# Fitting a nanobody to the strands and loops of a cold shock domain

A surface of small side chains, hydrophobic patches and exposed backbone poses a double problem: a binder must fit closely over the nonpolar parts while supplying hydrogen bonds to the polar groups it covers. Here that surface belongs to a cold shock domain-containing protein from Enterobacteriaceae, and the binder is a nanobody. All structures and binding outcomes below are computed rather than measured.

Target sequence: MSYKMAGIVKNYNILSVKGLIIPPDSRKDDLLHISAVNPRQSELLIPGSSIEFCRINGNRGPVAANIYLF

Starting nanobody: EVQLVESGGGLVQPGRSLTLSCAASGFTFSIAFMGWYRQAPGKQRELVAAIKSDGTFDADSVKGRFTISRDNAKNSIYLQMNSLRPEDTALYYCAAITWEKTSKRYWGQGTQVTVSS

Predicted complex (target, then binder):
Amino acid sequence: MSYKMAGIVKNYNILSVKGLIIPPDSRKDDLLHISAVNPRQSELLIPGSSIEFCRINGNRGPVAANIYLF
Amino acid sequence: EVQLVESGGGLVQPGRSLTLSCAASGFTFSIAFMGWYRQAPGKQRELVAAIKSDGTFDADSVKGRFTISRDNAKNSIYLQMNSLRPEDTALYYCAAITWEKTSKRYWGQGTQVTVSS
């Protein structure tokens, strides 16, 4: 079961199109991939940006989905 | 209405310490995602440290030197800045992210920290 959460972009690599999210709860960062981000907001993916996201618990750890910057 | 009021900035010599404070009102402090950002002239505002319900984060540039902490009784967060360097010179902002029906990020007015001989 996933709920929307607020988090902070920890880092994002433009070349690999991947990064990490500092979550409000768990000790593990959520994986950020550009495919989960609103395409109109991709230029706003810088460290410190505020986001809403849903967590998907995958085989290789938590992954963020439905990412919106605010 | 959410309000954040920073204090504790000033002019200090390299190697010295400062403690920044941020008093928060208008939300339940224990559930807010809070942090410190800084902005030097001509640079983008950058995250320095953040505090959440079960942990903290420090940016690599300040790791080992700055410590964020929280006092829920006073609705306040703090930034202990040790071993200050000229590169730490910036306007320091307290920020909060509320989690309710609509997520919002709030900023304080900022407090200036200047590290110079």
């Amino acid at each position: 079961m996933s709920y929307k959460m607020a988090g902070i972009v920890k880092n994002y690599n433009i070349l690999s199109v991947k990064g990490l999210i500092i979550p409000p709860d768990s000790r593990k960062d959520d994986l950020l991939h550009i495919s989960a981000v609103n395409p109109r907001q991709s230029e706003l993916l810088i460290p410190g940006s505020s986001i809403e996201f849903c967590r998907i618990n995958g085989n290789r750890g938590p992954v963020a989905a439905n990412i919106y910057l605010f | 209405e959410v309000q954040l009021v920073e204090s504790g900035g000033g002019l200090v010599q390299p190697g010295r310490s400062l403690t920044l404070s941020c008093a928060a009102s208008g939300f339940t402090f224990s559930i807010a995602f809070m942090g410190w950002y800084r902005q030097a002239p001509g640079k983008q505002r950058e995250l320095v440290a953040a505090i959440k319900s079960d942990g903290t984060f420090d940016a690599d540039s300040v790791k080992g030197r700055f410590t964020i902490s929280r006092d829920n009784a006073k609705n306040s967060i703090y930034l202990q800045m040790n071993s200050l360097r000229p590169e730490d010179t910036a306007l320091y902002y307290c920020a909060a992210i509320t989690w309710e029906k609509t997520s919002k990020r709030y900023w304080g007015q900022g407090t200036q920290v200047t590290v110079s001989s």

Numbering runs sequentially along each chain, without an antibody scheme. Initially, the nanobody's CDR1 covers target G7, I8, I22 and P24, and CDR2 meets the target loop beginning at P23. CDR3 reaches target M5, A6, S50, E52 and F70, while framework residues Y37 and L47 rest against target G48.

Substitutions are always in the nanobody. Each variant is compared with the parent sequence, meaning the best design so far.

## F33T + I97V

F33 in CDR1 lies against target G7, I8, I22 and P24, and I97 in CDR3 against I8, S50 and F70. The pair is predicted to strengthen binding and is carried forward.

T33 gives up target P24 but hydrogen-bonds to the A6 backbone, while V97 trades I8 for A6 and G7. Smaller side chains may sit more comfortably on this strand, though neither can be credited alone.

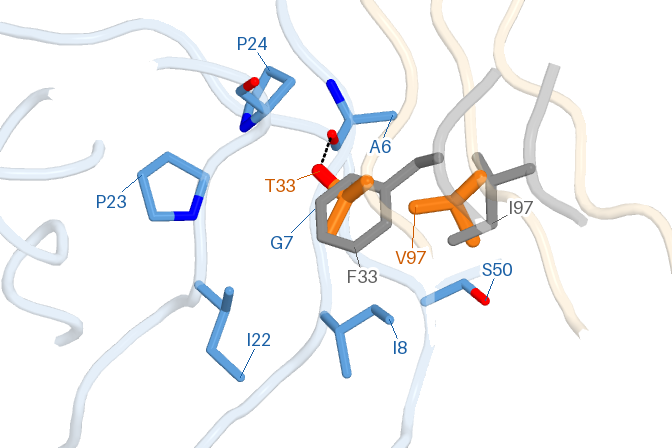
F33T + I97V near target A6, G7, I8 and S50, with old side chains gray, new ones orange and target residues blue. Each close-up shows one of several predicted models, with close polar atoms joined by dashes; the description keeps to bonds found in a majority of the models.

## K52L + T98L

K52 in CDR2 touches target I22 and P23, hydrogen-bonds to the R27 backbone and forms a salt bridge with D29. T98 in CDR3 grazes target A6. This variant comes out far behind in the prediction.

No reliable binding arrangement emerges. Leucine cannot reproduce lysine's polar bonds, a plausible cause, although T98L may contribute.

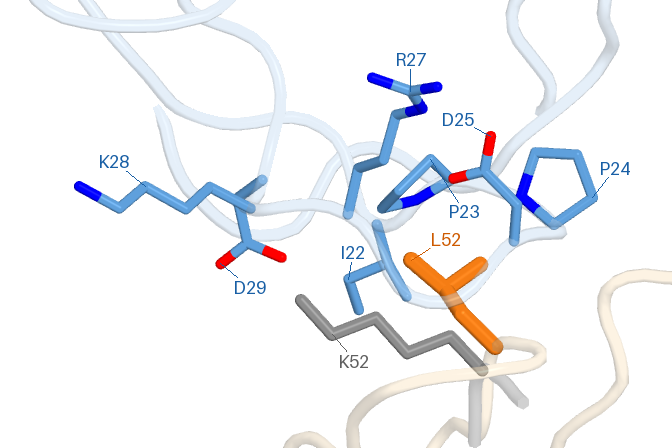
K52L, overlaid on the parent's pose, beside target I22, P23, R27 and D29.

## T33I + K52R + W99F + T102G

T33 bonds to the target's A6 backbone, and K52 to its R27 backbone and D29. In CDR3, W99 covers target K4, M5 and E52, while T102 has no lasting contact. The variant is a better predicted binder and becomes the parent sequence.

R52 keeps the salt bridge and hydrogen-bonds to the backbone of target P23, S26 and R27. I33 covers target G7, I8, P23 and P24, F99 adds A6, and G102 remains unengaged. Arginine's broad guanidinium group probably suits the loop's carbonyls, but its share of the gain is not isolated.

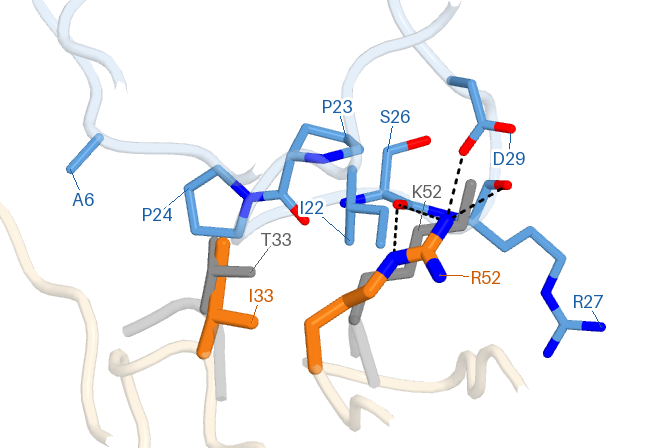
K52R + T33I with target P23, P24, S26, R27 and D29.

## I33L + D54S + F57Y + T98D

I33 spans the target's strand and loop. In CDR2, D54 skims target R27 and F57 rests on K10 and I22, while T98 in CDR3 brushes A6. Together, these substitutions are predicted to weaken binding greatly.

L33 loses target P23, D98 has no stable partner, and the unchanged V97 leaves S50. Y57 keeps the old contacts, and S54 gains a backbone hydrogen bond with target R27. Leucine's different branching or the new charge at 98 may disturb the fit.

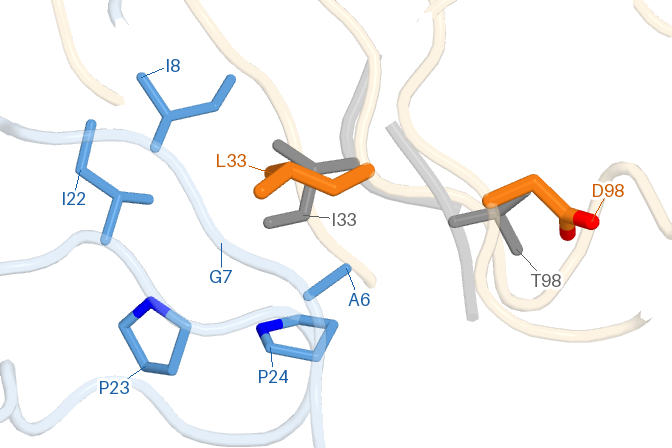
I33L + T98D near target A6, G7, I8, P23 and P24.

## I33D + A50G + S103Y + K104Q

I33 occupies a largely nonpolar patch, and A50 in CDR2 just reaches target I22. In CDR3, S103 hydrogen-bonds to target E52, and K104 grazes F70. The result is expected to be a much weaker binder.

The complex cannot be modelled with confidence. Burying aspartate at 33 is probably costly, and tyrosine may not fit where serine did.

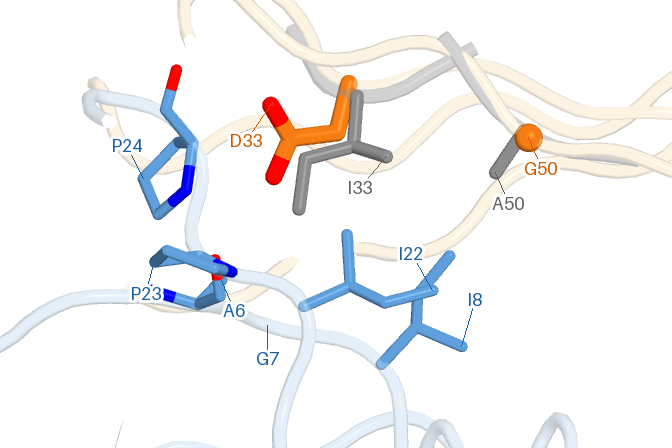
I33D + A50G, overlaid on the parent's pose, near target I8, I22 and P24.

## I31T + I33T + T98V + R105K

I31 in CDR1 and T98 lightly touch target P24 and A6, respectively. I33 covers target G7, I8, P23 and P24, and R105 in CDR3 lies along S50 and F70. This combination comes out behind in the prediction.

T33 retains only target I8, and R52 loses its bond to P23, although K105 hydrogen-bonds to S50 and the G48 backbone. Threonine at 33 belonged to an earlier gain, but seems to cover this patch less well than isoleucine.

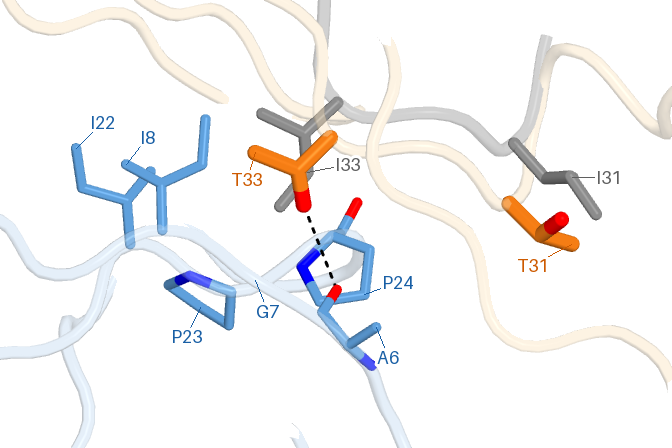
I33T + I31T beside target G7, I8, P23 and P24.

## I33F + R105A

I33 sits between the target's I8 and its loop prolines, while R105 leans on target S50 and F70. The variant is a far poorer predicted binder.

Its placement on the target is uncertain. Phenylalanine at 33 was compatible with the starting complex, so losing arginine's long side chain is a reasonable suspect, though the ring may also suit its new neighbours less well.

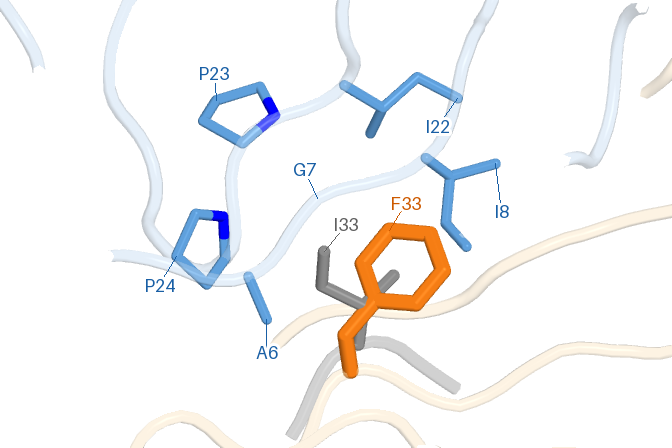
I33F with target G7, I8, I22 and P24.

## G55D + R105H

G55 in CDR2 makes glancing contact with target R27, and R105 rests on S50 and F70. Changing both is predicted to weaken binding.

D55 still only skims target R27, while H105 keeps both partners and adds a hydrogen bond to S50. These contacts do not explain the decline.

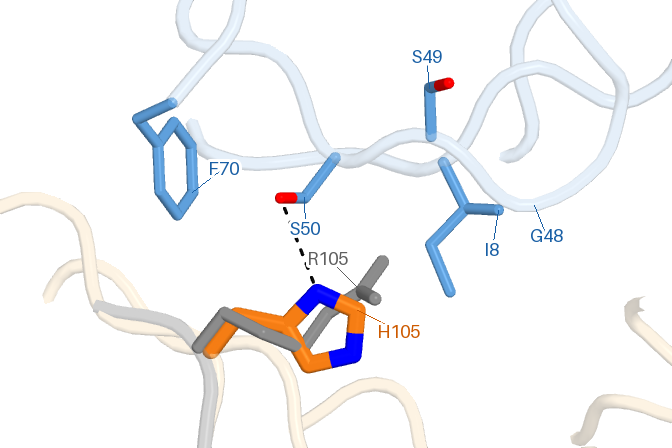
R105H near target G48, S50 and F70.

## V97L

V97 nestles among target A6, I8 and S50. Although leucine is only a carbon larger, the variant falls far behind in the prediction.

L97 gains target G7 and F70 but loses S50. Elsewhere, I33 loses target G7 and P23, and R52 loses its salt bridge to D29. This single substitution suggests that ill-fitting bulk at 97 can shift the wider interface.

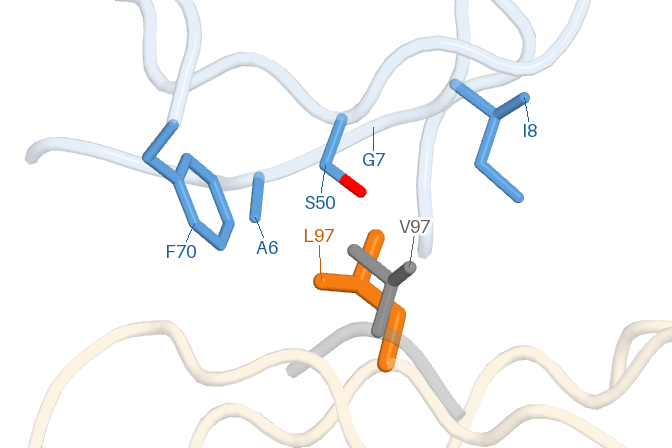
V97L among target A6, G7, I8, S50 and F70.

## D54F

D54 has only marginal contact with target R27. With phenylalanine here, the nanobody is expected to be a stronger binder, and it becomes the parent sequence.

F54 spreads across target P24, D25, S26 and R27. The ring's packing apparently outweighs the loss of R52's bonds to target R27 and D29. Removing a negative charge near target D25 may also help.

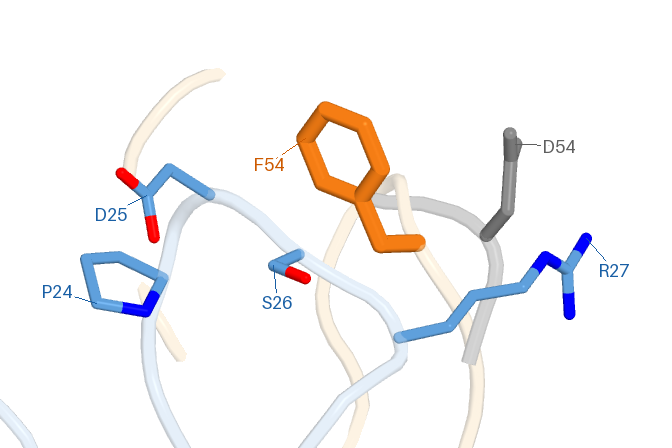
D54F beside target P24, D25, S26 and R27.

## R52W + V97Y

R52 touches target I22 and P24 and bonds to the P23 and S26 backbone, while V97 meets A6, I8 and S50. Introducing these aromatics is predicted to weaken binding sharply.

W52 preserves arginine's contacts, but Y97 loses target A6, I33 loses G7 and P23, and F99 loses M5. The resemblance to V97L points to crowding at 97, without clearing tryptophan.

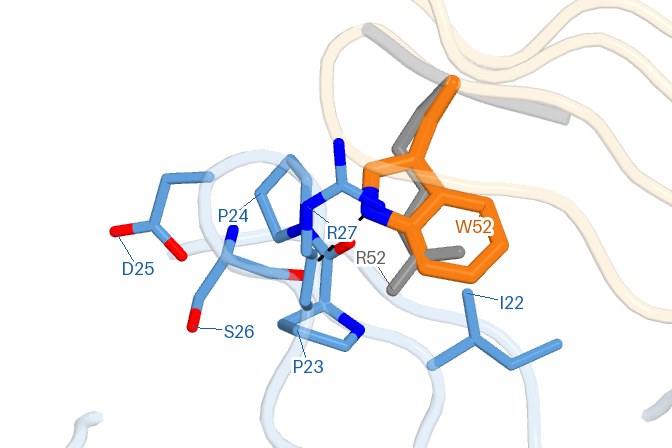
R52W with target I22, P23, P24 and S26.

## G55K + V97P + K104R + R105H

G55 now has no regular partner, and V97 contacts target A6, I8 and S50. K104 brushes target F70, while R105 touches S50 and F70 and now bonds to the G48 backbone. The variant is a much poorer predicted binder.

P97 loses target A6 and I8, H105 bonds to S50 instead of G48, and F54 slips off P24 and D25. K55 and R104 hardly engage. Proline may distort CDR3, and lysine may displace the neighbouring F54.

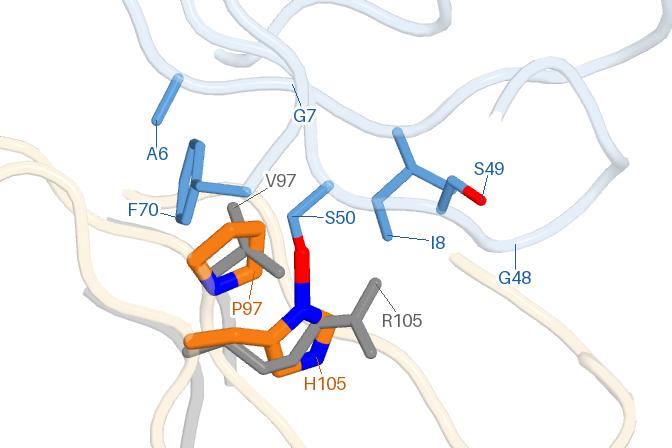
V97P + R105H near target A6, I8, G48, S50 and F70.

## I33V + R52Y + F54Y + S103Y

I33, R52 and F54 surround target P24, while S103 bonds to target E52 and touches F70. In the prediction, this set comes out far behind.

There is no dependable structure to inspect. Losing arginine's backbone bonds or crowding position 103 could each be responsible.

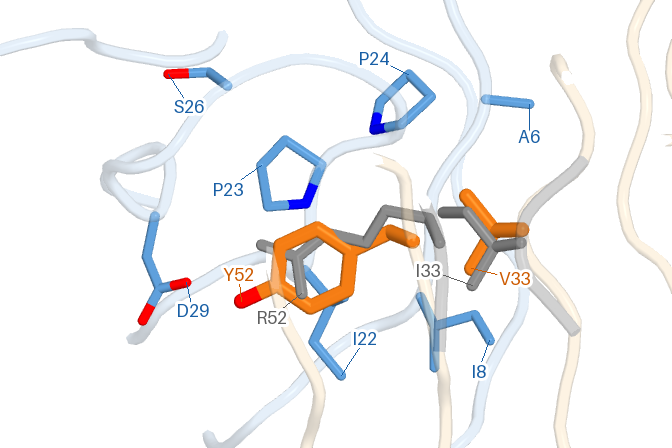
I33V + R52Y with target I8, I22, P23, P24 and S26.

## R52Q

R52 lies over target I22 and P24 and bonds to the backbone of P23 and S26. Glutamine alone is predicted to weaken binding severely.

The variant finds no convincing position on the target. Glutamine can donate hydrogen bonds, but it is shorter and neutral, so polarity alone seems insufficient here.

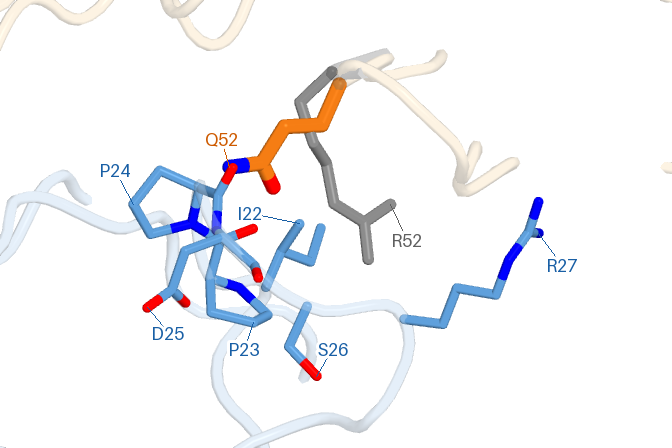
R52Q, overlaid on the parent's pose, beside target I22, P23, P24 and S26.

## G55Y + R105S

G55 makes no persistent contact, whereas R105 engages target G48, S50 and F70. A much weaker binder is expected from this pair.

Y55 reaches target R27, but F54 loses P24, D25 and S26, and S105 scarcely reaches S50 and F70. Serine is probably too short, while tyrosine may compete with F54 for space.

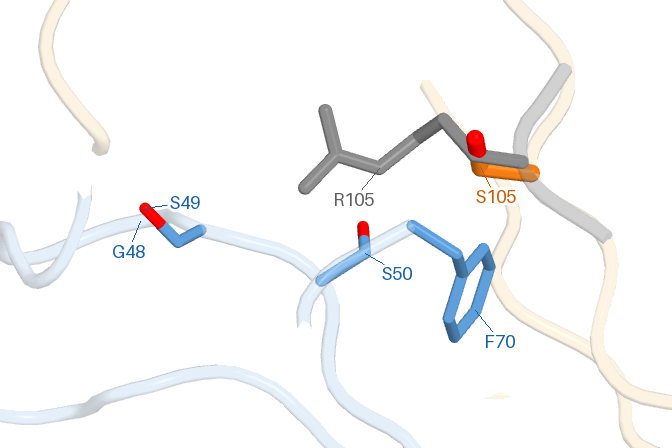
R105S near target G48, S49, S50 and F70.

## I31V + F99T

I31 skims target P24, and F99 covers K4, M5, A6 and E52. Predicted binding is about unchanged, so the parent sequence stays.

V31 remains peripheral, T99 keeps target M5 and A6, and V97 picks up F70. An aromatic ring at 99 appears dispensable in this setting.

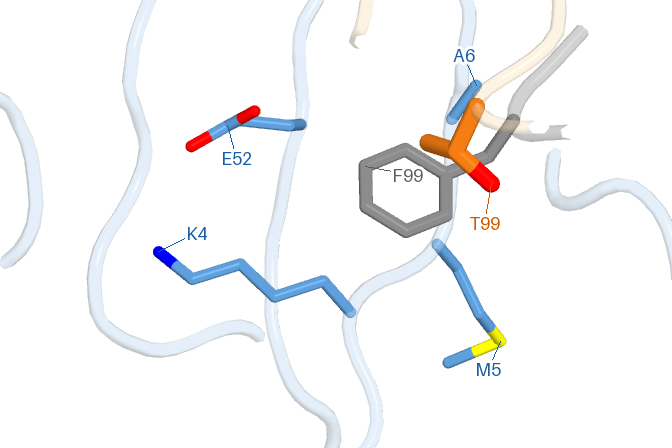
F99T with target K4, M5, A6 and E52.

## F54Y

F54 lies along the target loop from P24 to R27. Tyrosine comes out roughly level in the prediction, and phenylalanine is retained.

Y54 touches the same residues, suggesting that the ring does the work and the hydroxyl adds little.

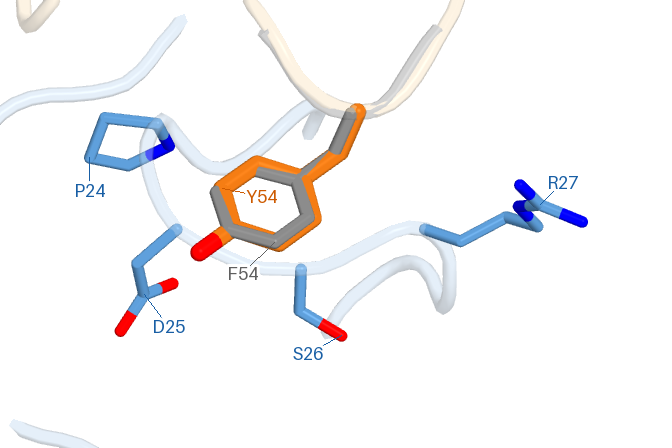
F54Y beside target P24, D25, S26 and R27.

## What this target wants from a binder

The best design carries F33I + K52R + D54F + I97V + W99F + T102G and is a far better predicted binder than the starting nanobody.

Final sequence: EVQLVESGGGLVQPGRSLTLSCAASGFTFSIAIMGWYRQAPGKQRELVAAIRSFGTFDADSVKGRFTISRDNAKNSIYLQMNSLRPEDTALYYCAAVTFEKGSKRYWGQGTQVTVSS

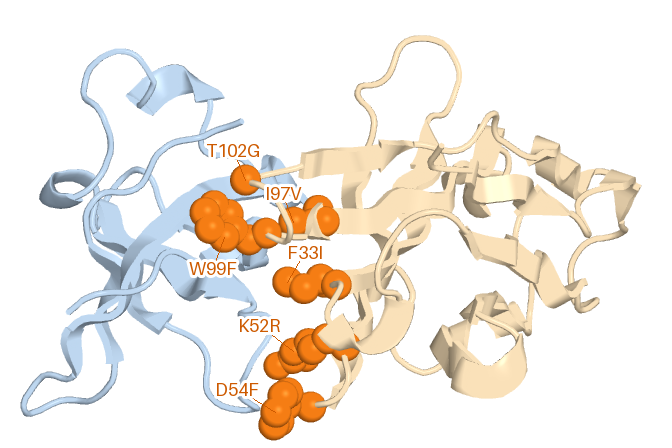
The final complex, with the target pale blue, the binder pale orange and side chains that differ from the start as orange spheres.

Against the target's A6 to I8 strand, the predictions favor compact, branched hydrophobic side chains: valine at binder position 97 and isoleucine at 33. At the target's P23 to R27 loop, they favor arginine at 52 to reach the backbone and an aromatic ring, phenylalanine or tyrosine, at 54.

Arginine is also preferred at 105, beside target G48, S50 and F70, although it is only ever replaced alongside other residues. The same caution applies to keeping the binder's G55 and S103. Binder Y37 and L47 at target G48, and binder F57 at target K10 and I22, complete the interface, while positions 31 and 99 appear more tolerant.

The predictions argue most directly against leucine at 97 and glutamine at 52. Combined substitutions also suggest avoiding tyrosine or proline at 97, a negative charge at 33, bulk at 55 or 103, and short side chains at 105.